The starting design is a 75-residue minibinder that rests two helices and their connecting loop against a largely helical patch of a tetratricopeptide repeat protein from Acidobacteriota.

Target sequence: MLKKLAETEEAEAFRDEVGGIPAREMLADLLLDTNRPEQALVEYQADLKFNPNRFNGLYGAAQAAQRTGKQEEANAYYLTLVKMCGDSDRPELQRAKSLIAGK

Starting design: SNDYQTIFLIKKGGGFIMEVPGAAYPAKTIEELKEVIVKVLPGMSKEEIRAASRAILKLEASEEDITAPFEVRKQ

Backbone model:
């Protein structure tokens, strides 16, 4: 029962897709990795409206906010990750815990 | 299977092209190229996204026409 959106590609870009990373999250990742953290933050924020609890989306948003000098916003994202994932052994989560604790 | 495909990002004549097996997608700017990449290659892993980013950075840094490849898994 499949896809075939007769609408616009924008609708697919905003939805979490079967078996894949949301397209807006991938765009944000590319922007961050090509040293455009301000633009990346905008795309992460837009993606979080549809995918508010994806670890990689929250972590990327935190990284982008931090690199843009918006440390309070970054810490809020890191806190959300810690609340969601407490006992995970992901390196990103350990970094988030360290940053919240004051390093 | 271990099927990988090579994607070519091409800087040519002031514009850009993304070539995949069987198709080519033009872009006028680096920003458009990023959008094309994510639309054509859904589901890239974090490592593949980083490889795409490195290829993009090579195009941005070059004053000359170049081609920068990266690999992604076939679906």

All structures and effects on binding described here are computed predictions, not measurements.

On the binder's first helix, K34 meets target T34, E35 meets target L27, and V38 covers target M26 and L27. Loop residue M44 also lies on target M26. On the second helix, I49 sits against target M26, D29 and L30, while I56 and L57 share target T34. Binder K46 and E60 form salt bridges with target D29 and R36, respectively.

## Design 1: position 38

The mutation V to L at position 38 lengthens the first-helix residue covering target M26 and L27. The predicted effect on affinity is strongly detrimental. The binder has no reliable placement, suggesting that this hydrophobic site suits the shorter valine.

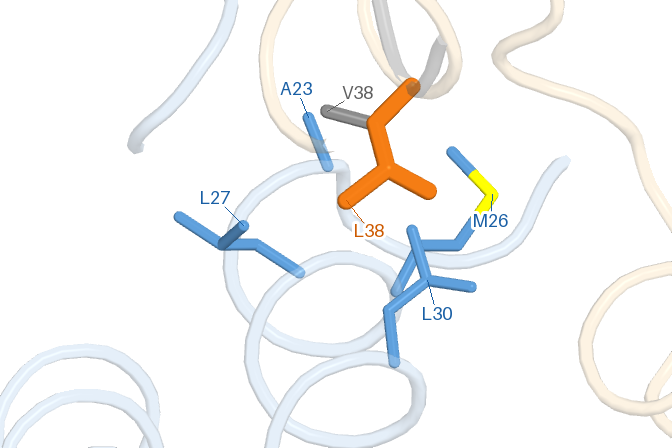
V to L at position 38, overlaid on the earlier pose near target A23, M26, L27 and L30, with the old side chain gray, the new one orange and target residues blue. The close-ups each come from a single predicted structure, whose polar contacts are dashed; some don't hold up in repeat predictions, and the text doesn't count them.

## Design 2: position 60

E to D at position 60 shortens the second-helix acid paired with target R36. The change is predicted to hurt binding severely. No dependable complex emerges; although the charge is preserved, aspartate may lack the reach for the salt bridge.

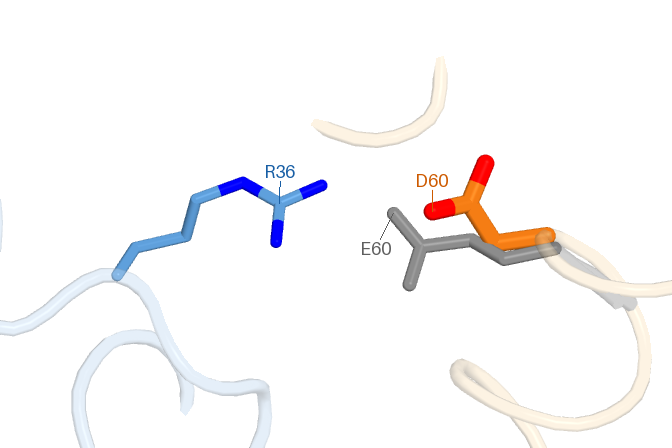
E to D at position 60, overlaid on the earlier pose beside target R36.

## Design 3: position 52

A to V at position 52 enlarges a second-helix residue that grazes target L30. Our model estimates that this greatly diminishes binding. The pose becomes uncertain, perhaps because branched valine needs more room and favors helices less than alanine does.

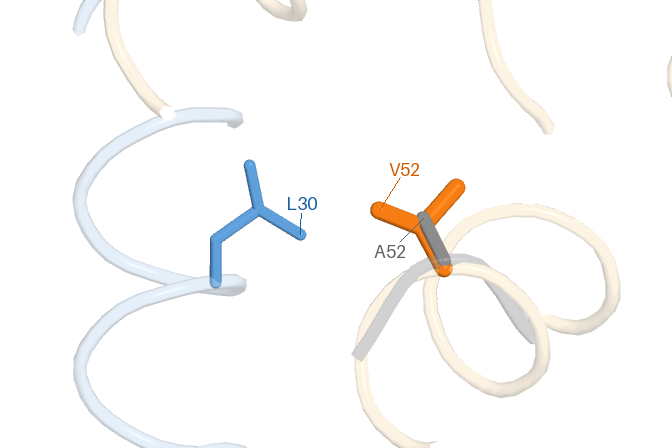
A to V at position 52, overlaid on the earlier pose beside target L30.

## Design 4: position 37

I to N at position 37 puts a polar amide on the first helix, where isoleucine lightly contacts target L30. The working design is expected to remain much the better binder. The variant cannot be placed reliably. Isoleucine may support the binder's own hydrophobic packing.

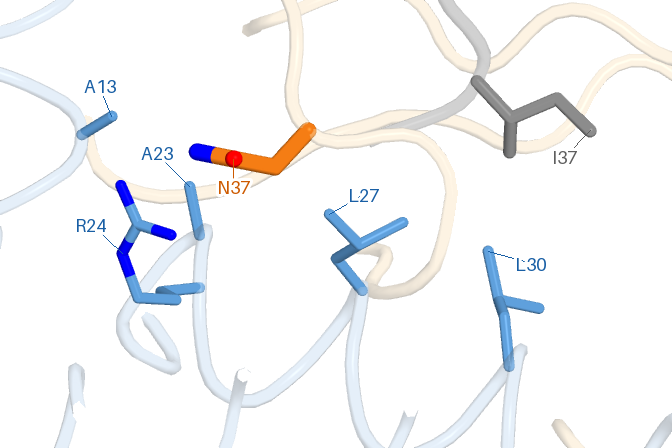
I to N at position 37, overlaid on the earlier pose near target A13, A23, R24, L27 and L30.

## Design 5: position 42

P to E at position 42 replaces a loop proline that brushes target M26. The computed effect on affinity is highly unfavorable. No clear binding arrangement remains, possibly because proline's rigidity shapes the loop carrying binder M44.

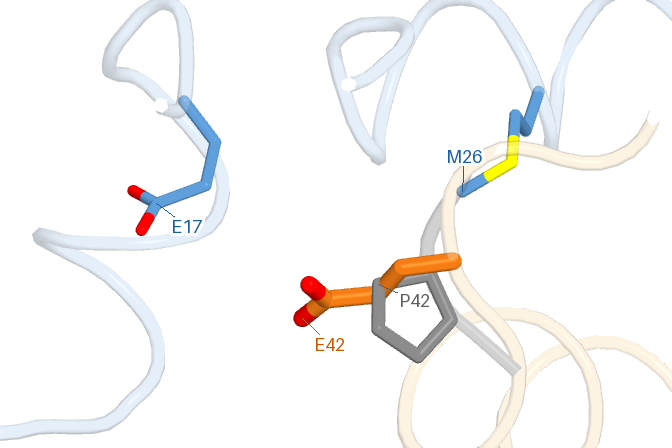
P to E at position 42, overlaid on the earlier pose near target E17 and M26.

## Design 6: position 53

S to D at position 53 alters a second-helix residue in marginal contact with target L30, D33 and T34. The change hurts modelled binding badly, leaving the pose unresolved. Aspartate may crowd the site, and repulsion from target D33 could add to the cost.

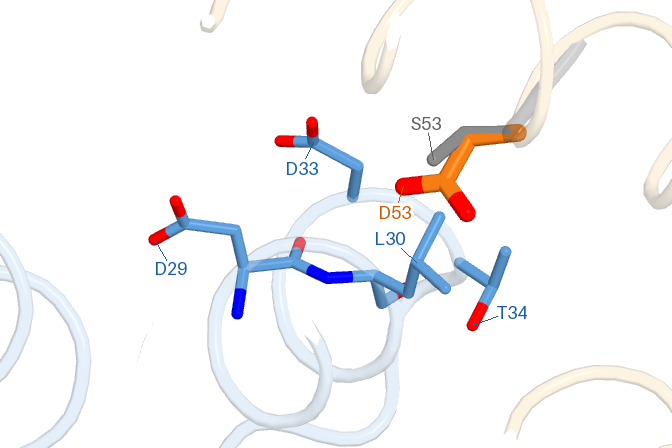
S to D at position 53, overlaid on the earlier pose near target D29, L30, D33 and T34.

## Design 7: position 57

L to H at position 57 substitutes a polar ring for the second-helix leucine lying on target T34. Our model estimates sharply diminished binding. New contacts cannot be assigned with confidence, but histidine plausibly suits the threonine's methyl group less well than leucine does.

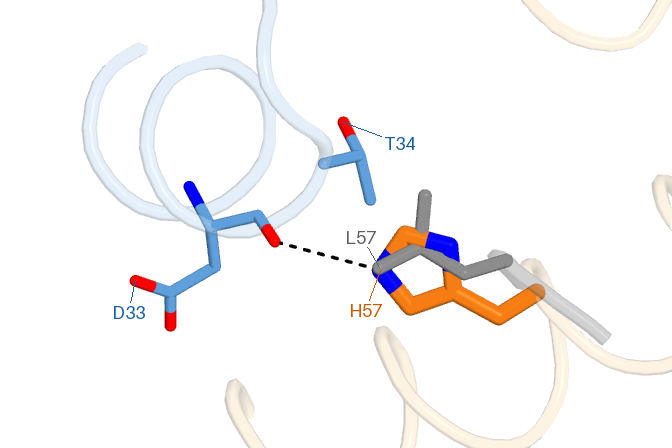
L to H at position 57, with target D33 and T34.

## Design 8: position 35

E to K at position 35 reverses the charge of the first-helix residue resting on target L27. With this mutation, the variant is predicted to outperform the working design as a binder, and it is carried forward.

Lysine still rests on target L27, so that contact alone does not explain the gain. A positive charge may better suit the target's acidic residues. The new working design also shows binder S53 hydrogen-bonded to target D33, and binder E31 in a salt bridge with target R36.

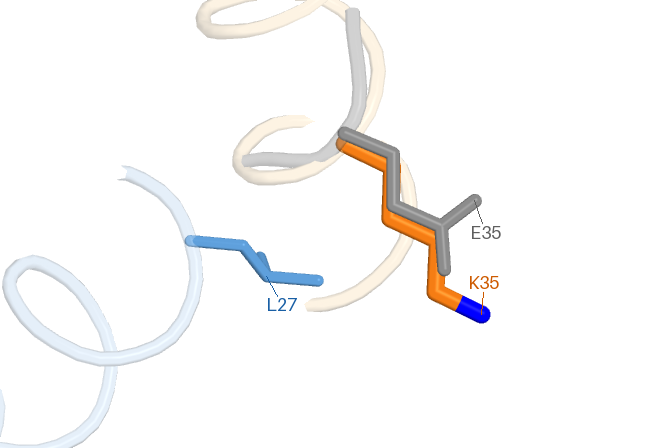
E to K at position 35, with target L27.

## Design 9: position 58

K to E at position 58 reverses a second-helix charge that has no consistent partner on the target. The expected effect on affinity is strongly detrimental. The binder loses its well-defined placement, a result that direct contacts do not explain.

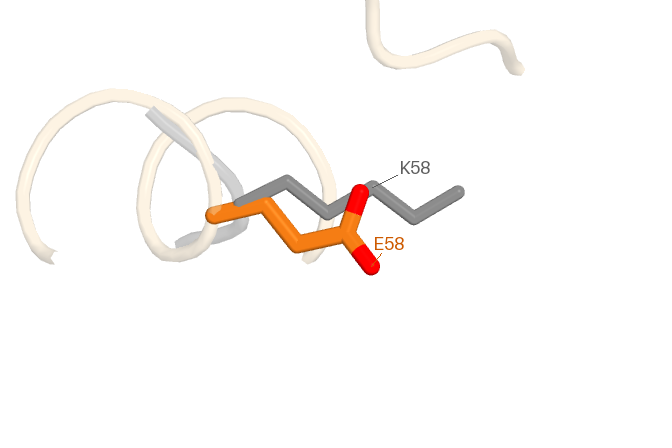
K to E at position 58, with no target residue close enough to draw.

## Design 10: position 57

L to A at position 57 trims the side chain lying on target T34 to a methyl group. The change is predicted to hurt binding greatly. No trustworthy pose results, and alanine is probably too short to supply leucine's nonpolar contact.

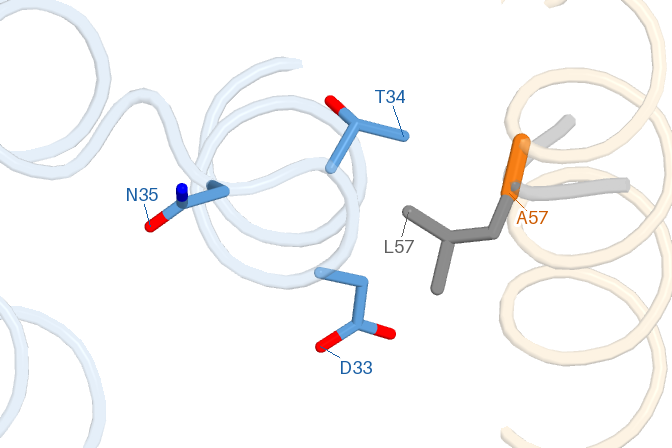
L to A at position 57, with target D33, T34 and N35.

## Design 11: position 43

G to Y at position 43 adds an aromatic ring where the loop just skims target M26. Our model estimates a large loss of binding, with no settled arrangement. The loop may need glycine's backbone freedom or lack space for tyrosine.

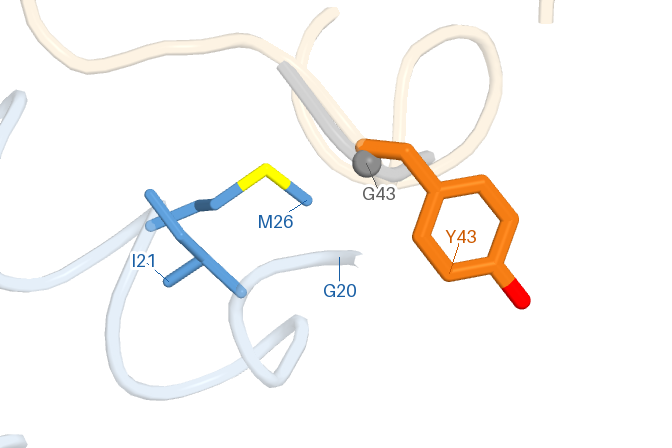
G to Y at position 43, overlaid on the earlier pose near target G20, I21 and M26.

## Design 12: position 34

K to Y at position 34 replaces a first-helix lysine that lies against target T34, hydrogen-bonds to it, and sits near the like charge of target R36. The working design is expected to stay the better binder by far. The variant's pose is uncertain; the rigid, bulky ring may fit poorly enough to outweigh any relief of repulsion.

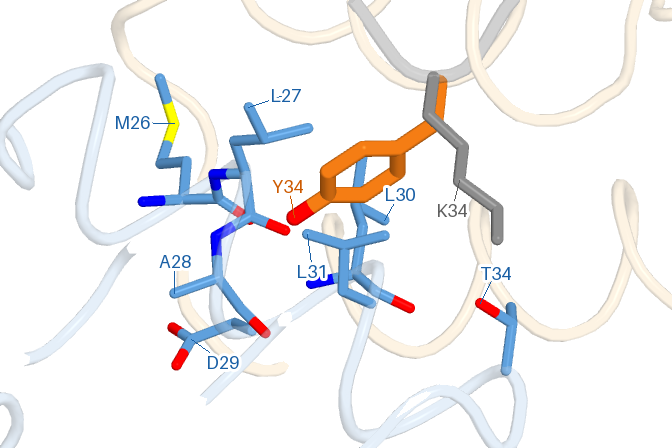
K to Y at position 34, overlaid on the earlier pose near target M26 through L31 and T34.

## Design 13: position 44

M to V at position 44 shortens the loop residue lying on target M26. The predicted effect on affinity is severely detrimental. No reliable interface appears, suggesting that this contact needs methionine's length and flexibility as well as its hydrophobicity.

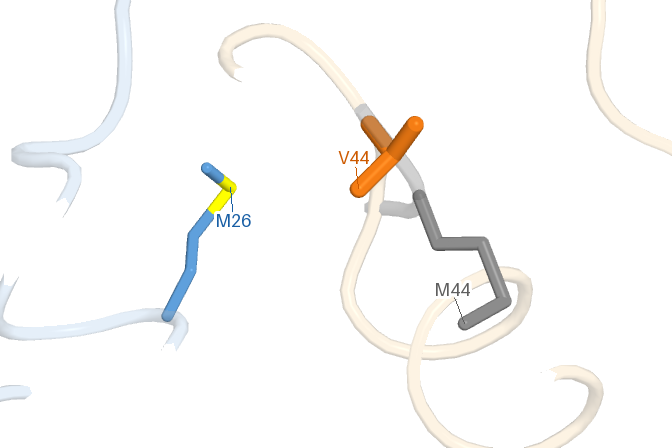
M to V at position 44, with target M26.

## Design 14: position 53

S to Q at position 53 replaces the serine that now sits against target D33 and hydrogen-bonds to it. The change hurts computed binding heavily, and the placement becomes doubtful. Glutamine is neutral and can donate hydrogen bonds, so size is the likelier problem.

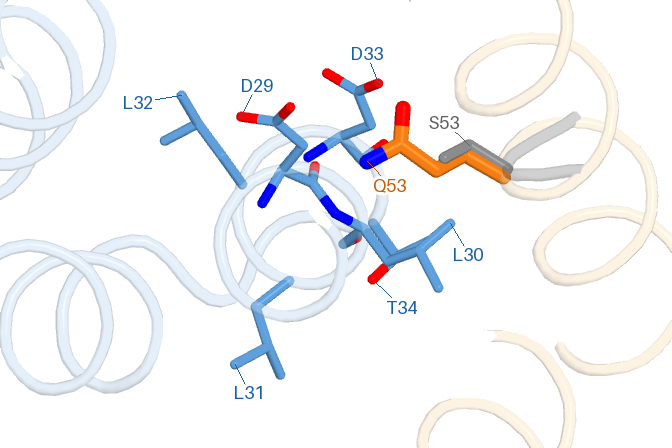
S to Q at position 53, overlaid on the earlier pose near target D29 through T34.

## Design 15: position 31

E to I at position 31 removes the first-helix acid that forms a salt bridge with target R36. Our model estimates much weaker binding and finds no convincing pose. Isoleucine cannot pair with the arginine's charge, which probably accounts for the loss.

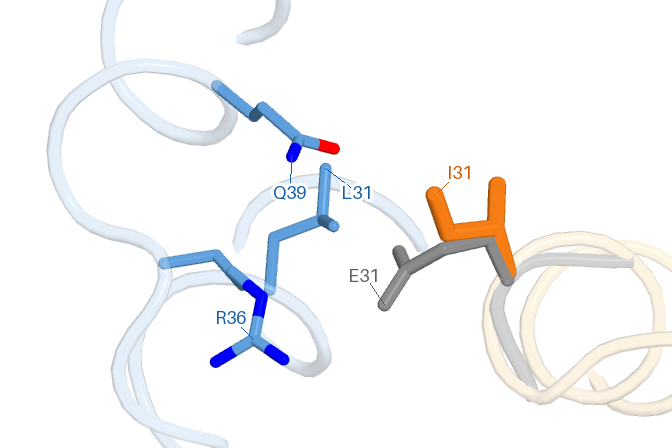
E to I at position 31, overlaid on the earlier pose near target L31, R36 and Q39.

## Design 16: position 57

L to Q at position 57 exchanges the leucine on target T34 for a flexible amide. The working design is predicted to remain the better binder, though the loss is less severe than with histidine or alanine. Glutamine hydrogen-bonds to the backbone of target D33, which apparently compensates only partly for the lost nonpolar contact.

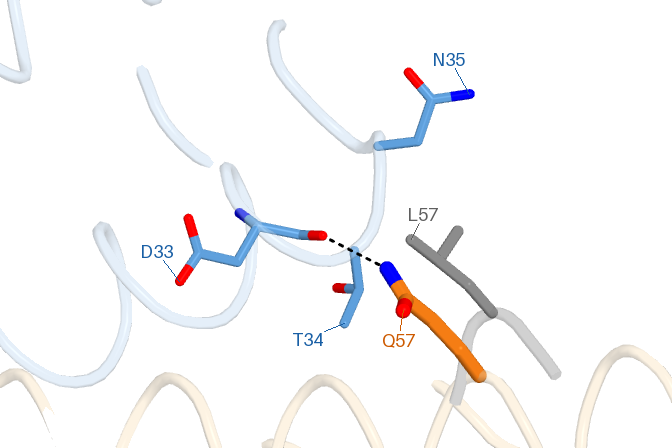
L to Q at position 57, with target D33, T34 and N35.

## Design 17: position 53

S to N at position 53 puts a short amide in place of the hydroxyl bonded to target D33. The modelled effect on affinity is strongly detrimental, with no dependable pose. Aspartate, glutamine and asparagine are all larger than serine, so their shared outcome points to limited space.

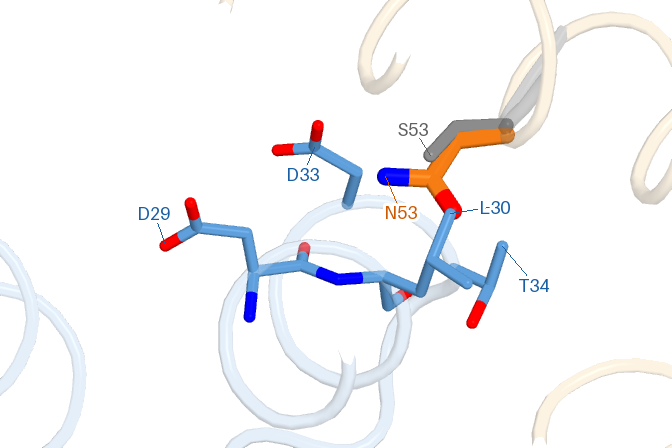
S to N at position 53, overlaid on the earlier pose near target D29, L30, D33 and T34.

## Design 18: position 34

K to I at position 34 substitutes a branched hydrocarbon for the lysine that hydrogen-bonds to target T34 near target R36. The change is predicted to help binding greatly, and it is kept.

Isoleucine settles against target L30. Binder I30 and E31 gain close contacts with target R36, while binder K35 loses its contact with target L27. Removing the positive charge may ease the approach to the arginine, but tyrosine removes it too, so isoleucine's compact hydrophobic fit probably makes the difference.

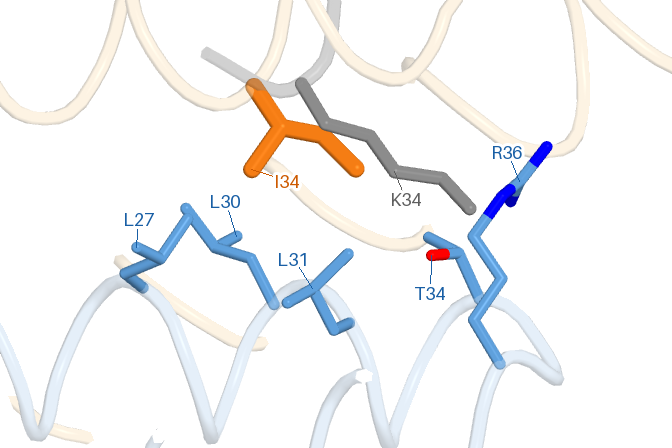
K to I at position 34, with target L27, L30, L31, T34 and R36.

## The final design and its interface

The best design combines E to K at position 35 with K to I at position 34. It has a confidently modelled interface and is predicted to bind far better than the starting design.

Final sequence: SNDYQTIFLIKKGGGFIMEVPGAAYPAKTIEELIKVIVKVLPGMSKEEIRAASRAILKLEASEEDITAPFEVRKQ

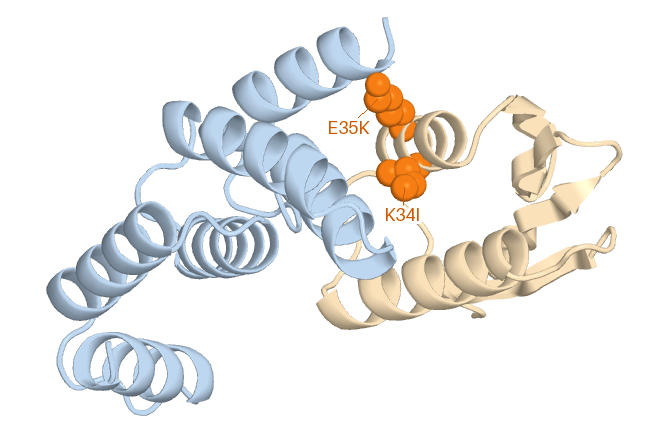
The whole final complex, with the target pale blue, the binder pale orange and the mutated binder side chains I34 and K35 as orange spheres.

The predictions favor a closely fitted hydrophobic center, with binder I34, V38, M44 and I49 covering target A23, M26, L27 and L30, and binder I56 and L57 against target T34. Around it, they favor complementary polar groups: glutamates at binder positions 31 and 60 for target R36, and a small serine at 53 for target D33. Lysine is preferred to glutamate at binder position 35. Binder K46 keeps its salt bridge with target D29, although it, I49 and I56 are untested by mutation.

On the binder, the predictions argue against added bulk at 38, 43, 52 and 53, shorter side chains at 44, 57 and 60, polar replacements at 37 and 57, and lysine or tyrosine at 34. They also favor keeping P42 and K58, which appear to matter despite having little or no contact with the target.